# Changing a SecB minibinder, round by round

The target is the protein-export protein SecB from Rhodospirillales.

Target sequence: MPSLGGGPTTPEPVLPPLVLSTQYVRDLSFRVPGAPGVYAMQPLQPHVTVQLDVQARQAQENHPVFEVALLIKCSATTHRPAEGQEPPQTAFLLELAYCGIFTLQNVMQAAVEPLLLAECPRLLFPFARSVLADITREAGFPPVMLQPIDFVAMLQTRKLAQGTTAPAPDSQPEQDTGAAAPS

Starting binder: MSEEDFEPFEGLDEEDERRQERLHAEYFRKYAAAAGRIGDDGSPEAKARYVRIYFELHREERREFRAWLARRR

A model of the two together, with the target as the first chain:
Amino acid sequence: MPSLGGGPTTPEPVLPPLVLSTQYVRDLSFRVPGAPGVYAMQPLQPHVTVQLDVQARQAQENHPVFEVALLIKCSATTHRPAEGQEPPQTAFLLELAYCGIFTLQNVMQAAVEPLLLAECPRLLFPFARSVLADITREAGFPPVMLQPIDFVAMLQTRKLAQGTTAPAPDSQPEQDTGAAAPS
Amino acid sequence: MSEEDFEPFEGLDEEDERRQERLHAEYFRKYAAAAGRIGDDGSPEAKARYVRIYFELHREERREFRAWLARRR
């Protein structure tokens, strides 16, 4: 039986439409192709570019239970690329799939998409940001701290692309969401 | 949808953040209520309608929060 909340003297609260039960790192890859040399450079302040995507899939057949994944790819170089300068050296490459299991309650199937592609990633984001910062810090780099992200804007961009092109893409957004380490 | 409607707010203190969370919960409940009442035939039209409702509620939430910040500052 689901848990019921509320006191007898107030309106009975509705069951939450979205329940996050389990969080986990599904995939993590971290590489430092320039080691050991990149660690000898001073200052060690890489230029970081971040790509972020959101994917959802049903976790249990015939149940309103979904896995939502924040997919984060970070590419870091020793400095910004600039014309007339030597190409920057790769500092690190990081890929993270940070996931949660969400149960939807009292939500019609047609209304599920904004929950899965905007609301769920909003809830996962602080945890994914912490994991990313921890990994980069433990690896000997300044921690990468993601800036706040508007997942509603991401969803809208995806929907506009669907309206102007062929079938819904399983696309990586090209947006730089400002997730670079503090400069 | 304009870029301004989705820009993160800057300079928020702890009280601002708590208010933002409360407003979001309120507007999320409004979406959830709509999502439980409209018939669901799984059509692209129904899905598009719910996406539009979600975007409209998000704009209202941001507008209300912006007004609260202006009164507080």
């Amino acid at each position: 039986m689901p848990s019921l909340g509320g006191g007898p003297t107030t309106p009975e609260p509705v069951l939450p439409p979205l329940v996050l039960s389990t969080q986990y790192v599904r995939d993590l890859s971290f590489r430092v192709p320039g080691a050991p040399g990149v660690y000898a450079m001073q200052p060690l302040q890489p230029h970081v570019t971040v790509q972020l995507d959101v994917q959802a899939r049903q976790a249990q057949e015939n149940h309103p239970v979904f896995e939502v994944a924040l997919l984060i790819k970070c590419s870091a170089t020793t400095h910004r690329p600039a014309e007339g300068q030597e190409p920057p050296q790769t500092a690190f490459l990081l890929e993270l799939a940070y996931c949660g299991i969400f149960t939807l309650q009292n939500v019609m199937q047609a209304a599920v998409e904004p929950l899965l592609l905007a609301e769920c990633p909003r809830l996962l984001f602080p945890f994914a940001r912490s994991v990313l910062a921890d990994i980069t810090r433990e690896a000997g780099f300044p921690p990468v701290m993601l800036q706040p992200i508007d997942f509603v804007a991401m969803l809208q961009t995806r929907k506009l692309a669907q309206g102007t092109t062929a079938p819904a893409p399983d696309s990586q957004p090209e947006q730089d969401t400002g997730a670079a380490a503090p400069s | 949808m304009s870029e301004e409607d989705f820009e993160p707010f800057e300079g928020l203190d702890e009280e601002d953040e708590r208010r933002q969370e409360r407003l979001h919960a309120e507007y999320f409940r409004k979406y959830a209520a709509a999502a439980g009442r409209i018939g669901d035939d799984g059509s692209p039209e129904a899905k598009a309608r719910y996406v539009r409702i979600y975007f409209e509620l998000h704009r209202e939430e941001r507008r209300e929060f912006r007004a609260w910040l202006a009164r507080r500052r």

Every structure and binding outcome here is a computed prediction, with no laboratory measurement behind it.

## Round 1: Val51Lys and His58Val

Both changes fall in the binder's second helix, where Val51 rests against SecB's Pro114 and Lys159, and His58 against its Val152. The pair ranks worse than the starting design, which remains the baseline.

The variant cannot be placed reliably on the target. A lysine beside SecB's Lys159 may be repelled, though losing the histidine could matter too.

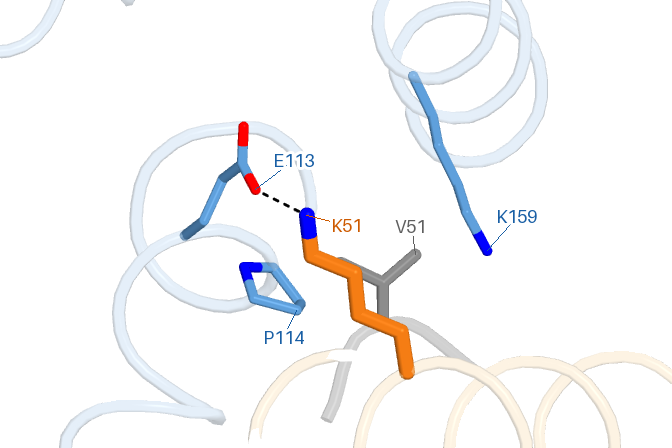
Val51Lys near SecB's Glu113, Pro114 and Lys159, with the old side chain gray, the new one orange and target residues blue. Each close-up shows one of several predicted models, with close polar atoms joined by dashes; a bond that most other predictions lack is treated as absent in the text.

## Round 2: Gly42Pro

Gly42 lies in the loop between the binder's helices, without lasting target contact. Proline is predicted to improve binding and enters the baseline.

It makes no lasting contact either. Elsewhere, binder Ala35, Tyr50 and His58 gain packing against SecB's Met108, Pro114 and Asp150, respectively, while binder Phe28 and Tyr31 lose some contacts. Replacing a flexible glycine may steady the loop.

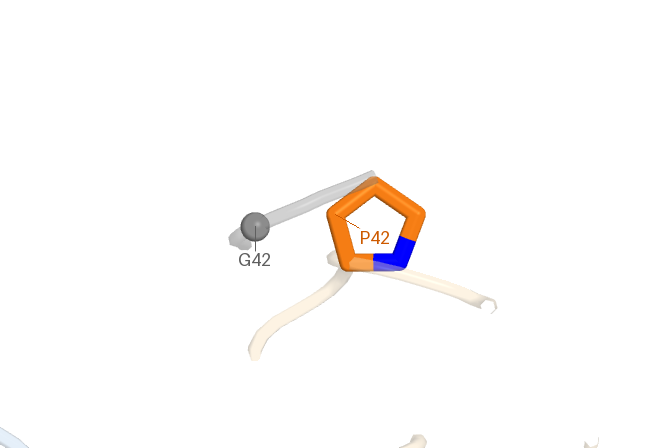
Gly42Pro, with no target residue close enough to show.

## Round 3: Arg22Glu

This change reverses a charge in the binder's first helix, where Arg22 has no steady partner on SecB. The variant ranks far worse and is dropped.

No dependable bound structure emerges, and the contacts do not explain the loss.

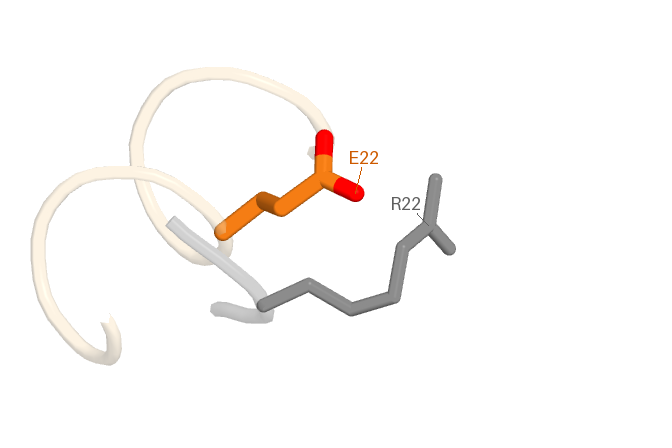
Arg22Glu, with no target residue nearby.

## Round 4: Ala35Phe

Ala35, in the binder's first helix, sits against SecB's Met108. Phenylalanine is predicted to impair binding severely, so alanine stays.

The binder's placement becomes uncertain. There is probably too little room here for an aromatic ring.

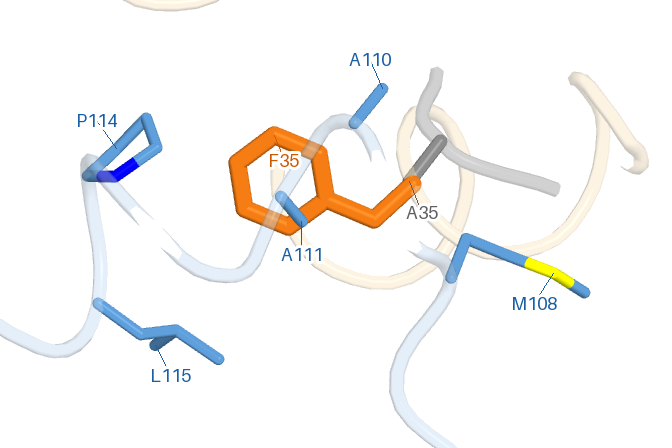
Ala35Phe overlaid on the earlier pose, with SecB's Met108, Ala110, Ala111, Pro114 and Leu115.

## Round 5: Pro8Glu

In the binder's opening loop, Pro8 leans on SecB's Pro148. With glutamate, the design ranks far worse, and the baseline holds.

The new contacts cannot be assigned with confidence. A flexible, charged side chain plausibly sacrifices both nonpolar packing and proline's restraint on the backbone.

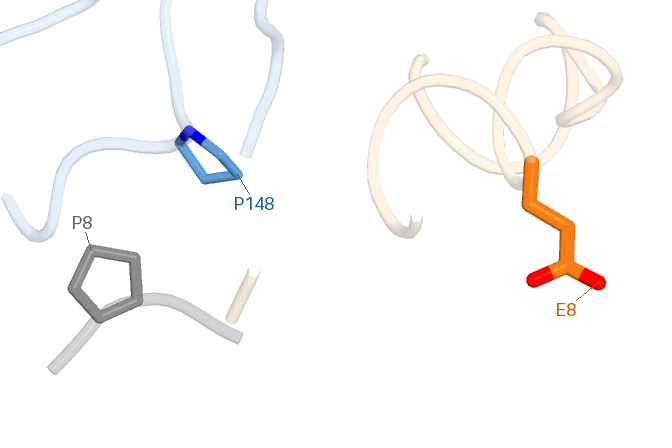
Pro8Glu overlaid on the earlier pose, beside SecB's Pro148.

## Round 6: Gly36Glu and Val51Leu

Gly36 in the binder's first helix only grazes SecB's Met108, while Val51 in the second meets SecB's Lys159. Together the changes are predicted to boost binding greatly, and both are kept.

Binder Glu36 and Asp40 now press against target Met108, and Leu51 reaches target Pro114 as well as Lys159. Glutamate suits a helix better than glycine, and leucine extends nonpolar reach without adding charge. Either or both could explain the gain.

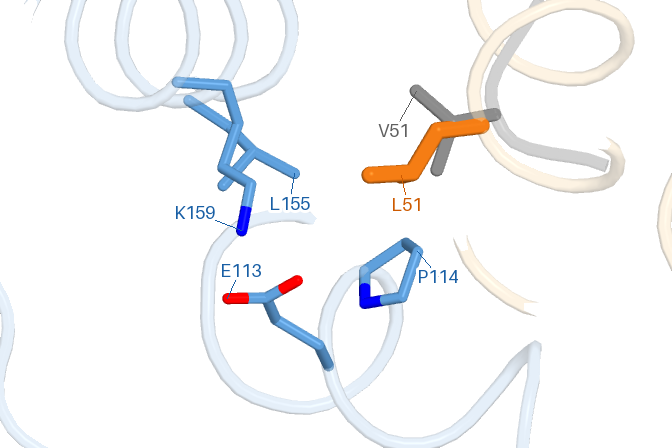
Val51Leu among SecB's Glu113, Pro114, Leu155 and Lys159.

## Round 7: Glu10Pro

Glu10, in the binder's opening loop, brushes SecB's Gln147. Proline leaves predicted binding about the same and is not adopted.

Pro10 has no persistent target contact, suggesting that the original touch contributes little.

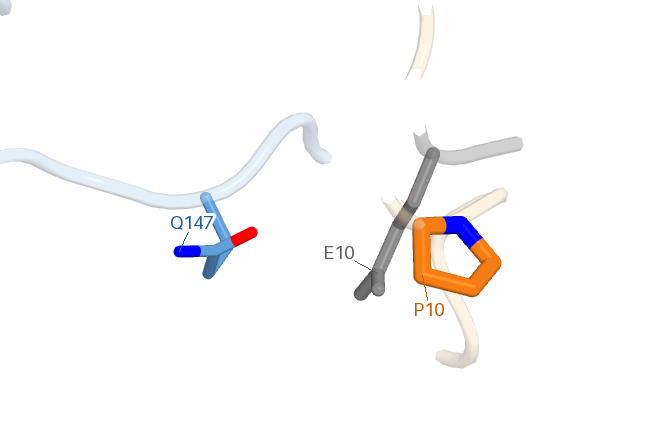
Glu10Pro near SecB's Gln147.

## Round 8: Asp40Ser, Phe55Asn and His58Lys

Asp40, in the binder's connecting loop, touches SecB's Met108 and hydrogen-bonds to its Gln109 backbone. In the second helix, Phe55 covers SecB's Val152, Leu155 and Gln156, while His58 meets SecB's Val152 and hydrogen-bonds to its Asp150. The combination is predicted to diminish binding sharply and is discarded.

There is no trustworthy pose to inspect. Losing aromatic packing and hydrogen bonds together may be too costly, but no single change can be blamed.

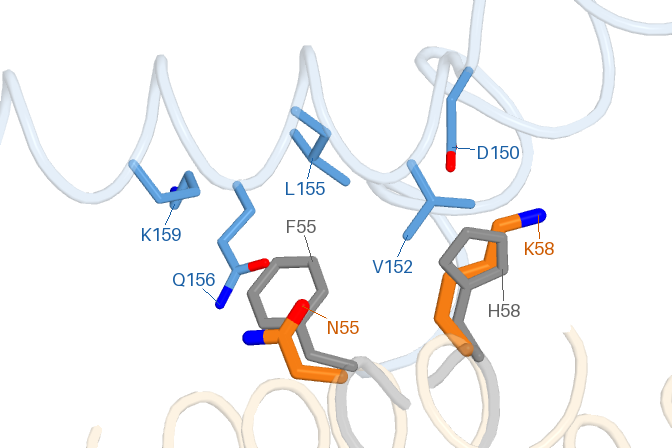
Phe55Asn and His58Lys overlaid on the earlier pose, with SecB's Asp150, Val152, Leu155, Gln156 and Lys159.

## Round 9: Arg22Glu, Phe28Met and Phe55Val

In the binder's first helix, Arg22 has no steady target contact, and Phe28 touches SecB's Leu15, Pro17, Leu115 and Glu119. In the second, Phe55 lies across SecB's Val152, Leu155 and Gln156. This variant ranks better and becomes the baseline.

Glu22 stays out of contact, Met28 retains only target Glu119, and Val55 only target Gln156. However, binder His24 gains a hydrogen bond to SecB's Arg122, binder Tyr54 reaches SecB's Ala118, and binder Leu51 shifts from SecB's Pro114 to its Leu155.

Smaller hydrophobic side chains may let the helices settle differently. Arg22Glu ranks far worse alone in round 3, so its effect seems to depend on the surrounding sequence.

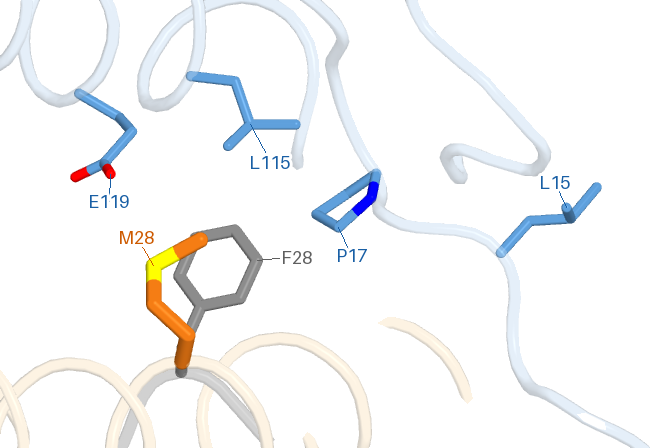
Phe28Met with SecB's Leu15, Pro17, Leu115 and Glu119.

## Round 10: Ala35Gly

This change removes the first-helix methyl group that binder Ala35 sets against SecB's Met108. The ranking is essentially unchanged, and alanine is retained.

Gly35 only skims that methionine. Given the phenylalanine result, staying small appears more important than making this contact.

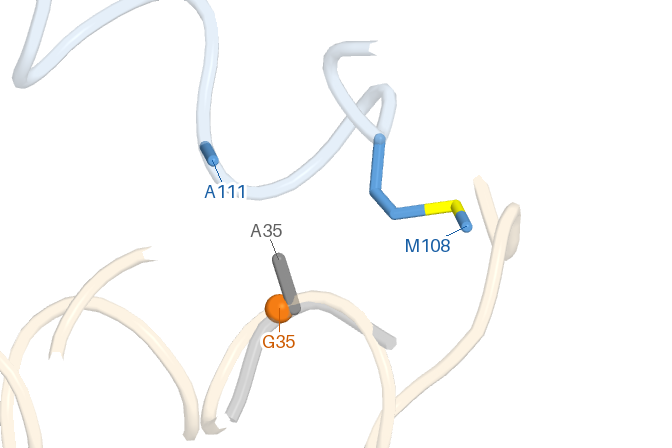
Ala35Gly beside SecB's Met108 and Ala111.

## Round 11: Glu21Arg and Glu36Pro

On the binder's first helix, Glu21 forms a salt bridge with SecB's Arg122, and Glu36 contacts SecB's Met108. Changing both is predicted to impair binding heavily, so neither change survives.

The salt bridge disappears, and Pro36 only brushes target Asn106 and Met108. Binder Ala35 and Pro42 lose their packing and Asp40 its hydrogen bond, although binder Tyr31 gains contacts. Repulsion between arginines and helix distortion by proline are both plausible causes.

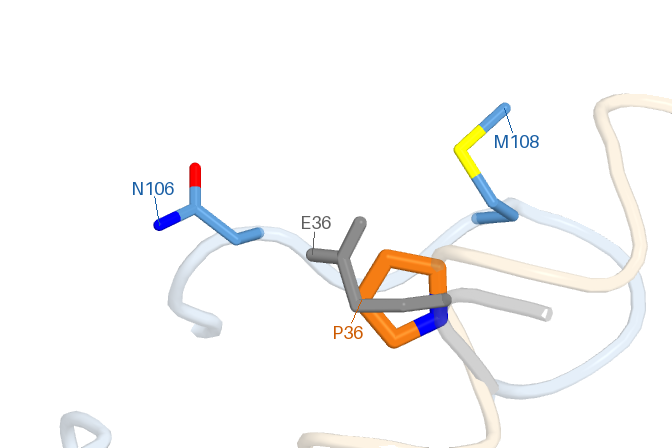
Glu36Pro near SecB's Asn106 and Met108, with the old binder overlaid on the new pose.

## Round 12: Asp16Glu

Asp16, early in the binder's first helix, has no regular contact with SecB. Glutamate ranks about level with the baseline, which stands.

The longer side chain finds no target partner either, and the preserved charge probably makes it easy to accommodate.

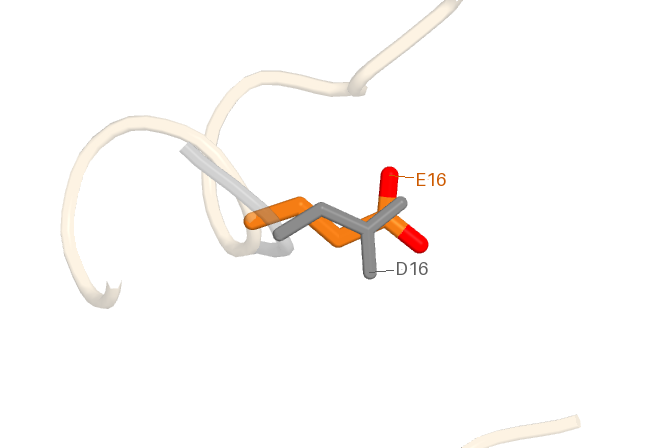
Asp16Glu, with no target residue within drawing range.

## Round 13: Gly39Ile, Pro42His and Lys47Arg

In the binder's connecting loop, Gly39 grazes SecB's Met108 and Pro42 now rests on its Gln109. Lys47, in the second helix, meets SecB's Ala110. The changed design ranks far worse and is set aside.

Ile39 and Arg47 contact much as their predecessors do, but His42 scarcely reaches target Gln109. Binder Asp40 loses both its packing and its hydrogen bond, suggesting that some part of this combination reshapes the loop.

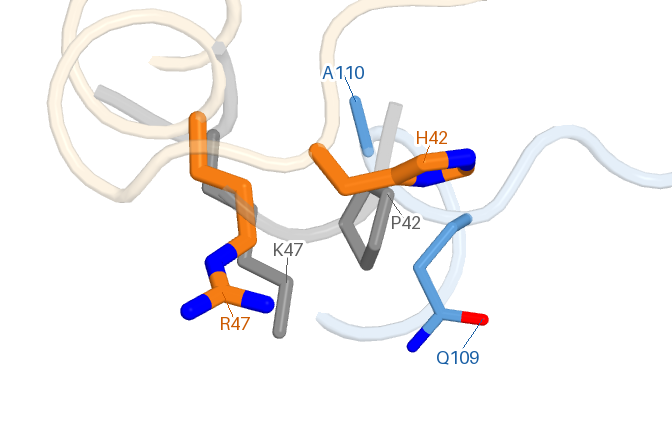
Lys47Arg and Pro42His with SecB's Gln109 and Ala110.

## Round 14: Asp41Leu

Binder Asp41, in the same loop, lightly touches SecB's Gln109 and Ala110. Leucine is predicted to diminish binding and is not kept.

Leu41 brushes only target Ala110. Binder Tyr31 gains contacts, but Asp40 loses its hydrogen bond and Tyr50 leaves SecB's Pro114. The aspartate at position 41 may help hold the loop in shape.

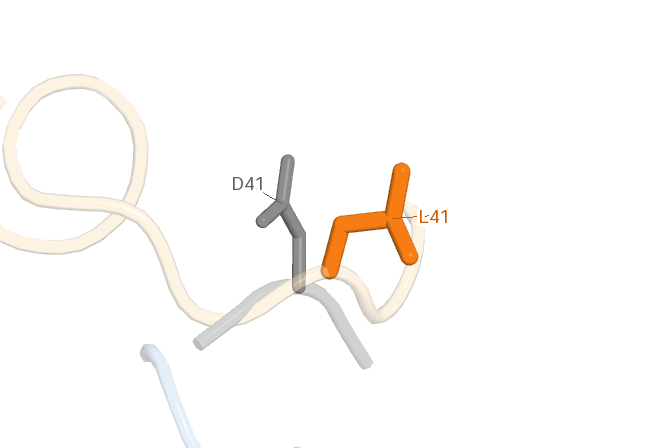
Asp41Leu, with no target residue near enough to draw.

## Round 15: Pro42Asp

Pro42 lies against SecB's Gln109 from the binder's connecting loop. Predicted binding hardly moves with aspartate, so proline remains.

Asp42 preserves the contact. The benefit in round 2 may therefore owe more to removing glycine than to proline's ring.

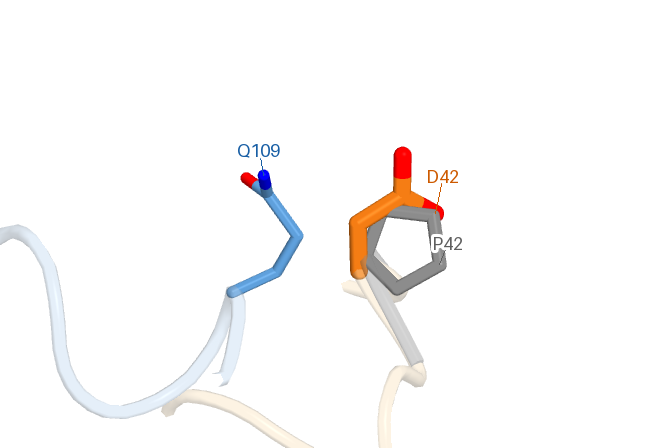
Pro42Asp beside SecB's Gln109.

## Round 16: Ala46Tyr

Ala46, in the binder's second helix, makes glancing contact with SecB's Ala110. Tyrosine ranks worse, leaving the baseline intact.

The ring adds no firmer contact. Binder Pro42 loses target Gln109 and binder Tyr50 loses target Pro114, while binder Tyr31 engages SecB's Ala111 and Leu115. The extra bulk may nudge the binder into a less favorable position.

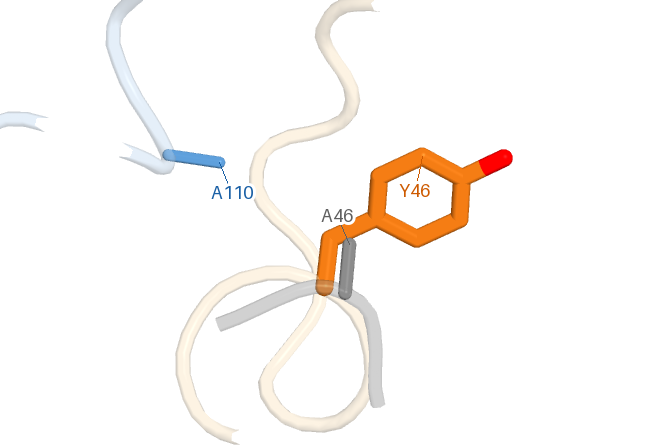
Ala46Tyr near SecB's Ala110.

## Round 17: Met1Ala, Ala35Gly and Tyr54Leu

The binder's terminal Met1 has no steady target partner, and Ala35 in the first helix touches SecB's Met108. Tyr54, in the second, spans SecB's Pro114, Ala118 and Val152. These changes are predicted to impair binding greatly and are rejected.

Ala1 remains unengaged, and Gly35 only skims target Met108. Leu54 no longer reaches target Ala118, binder Tyr50 trades target Pro114 for Met108, and binder Tyr31 gains target Ala111. Since Ala35Gly is neutral alone, losing the tyrosine ring is the likeliest cause, though it is not tested separately.

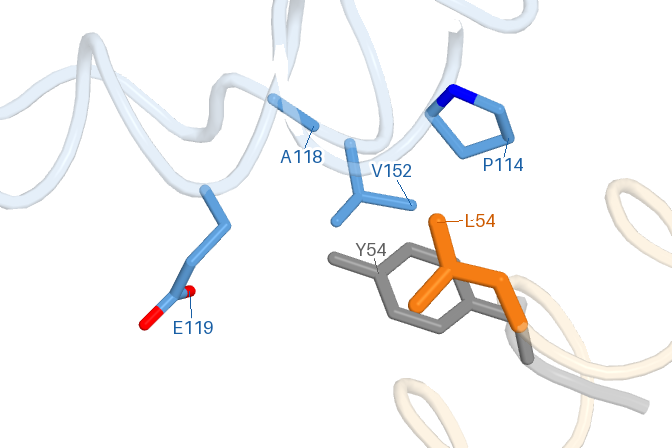
Tyr54Leu with SecB's Pro114, Ala118, Glu119 and Val152.

## The best design

The round 9 variant comes out on top and ranks far better than the start. It carries Arg22Glu, Phe28Met, Gly36Glu, Gly42Pro, Val51Leu and Phe55Val, and its interface is predicted with confidence.

Final binder: MSEEDFEPFEGLDEEDERRQEELHAEYMRKYAAAAERIGDDPSPEAKARYLRIYVELHREERREFRAWLARRR

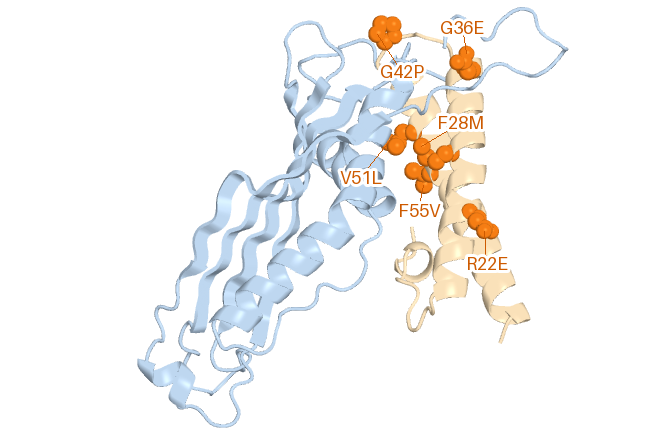
The final complex, with SecB pale blue, the binder pale orange and side chains that differ from the start as orange spheres.

## What SecB wants from a binder

The predictions favor a second helix with aromatic and nonpolar side chains facing the target. Binder Tyr50 and Tyr54 together cover SecB's Ala110, Ala111, Pro114, Ala118 and Val152, while Leu51 meets SecB's Leu155 and Lys159. Binder positions 28 and 55 need not be aromatic: methionine and valine serve in the combination tried.

Polar contacts border this modelled core. Binder Glu21 pairs with SecB's Arg122, binder His24 hydrogen-bonds to SecB's Glu119 and Arg122, and binder His58 and Arg62 engage SecB's Asp150. None is tested alone.

Near SecB's Met108 and Gln109, the favored binder has a small residue at 35, glutamate at 36, aspartates at 40 and 41, and proline or aspartate at 42. It also keeps Pro8 against SecB's Pro148.

The predictions argue against bulk at binder positions 35 and 46 and, less directly, against positive charge at 21 or 51, proline at 36 and leucine at 54. They also favor preserving the connecting loop's shape: every variant seen to lose the hydrogen bond from binder Asp40 to SecB's Gln109 backbone ranks worse.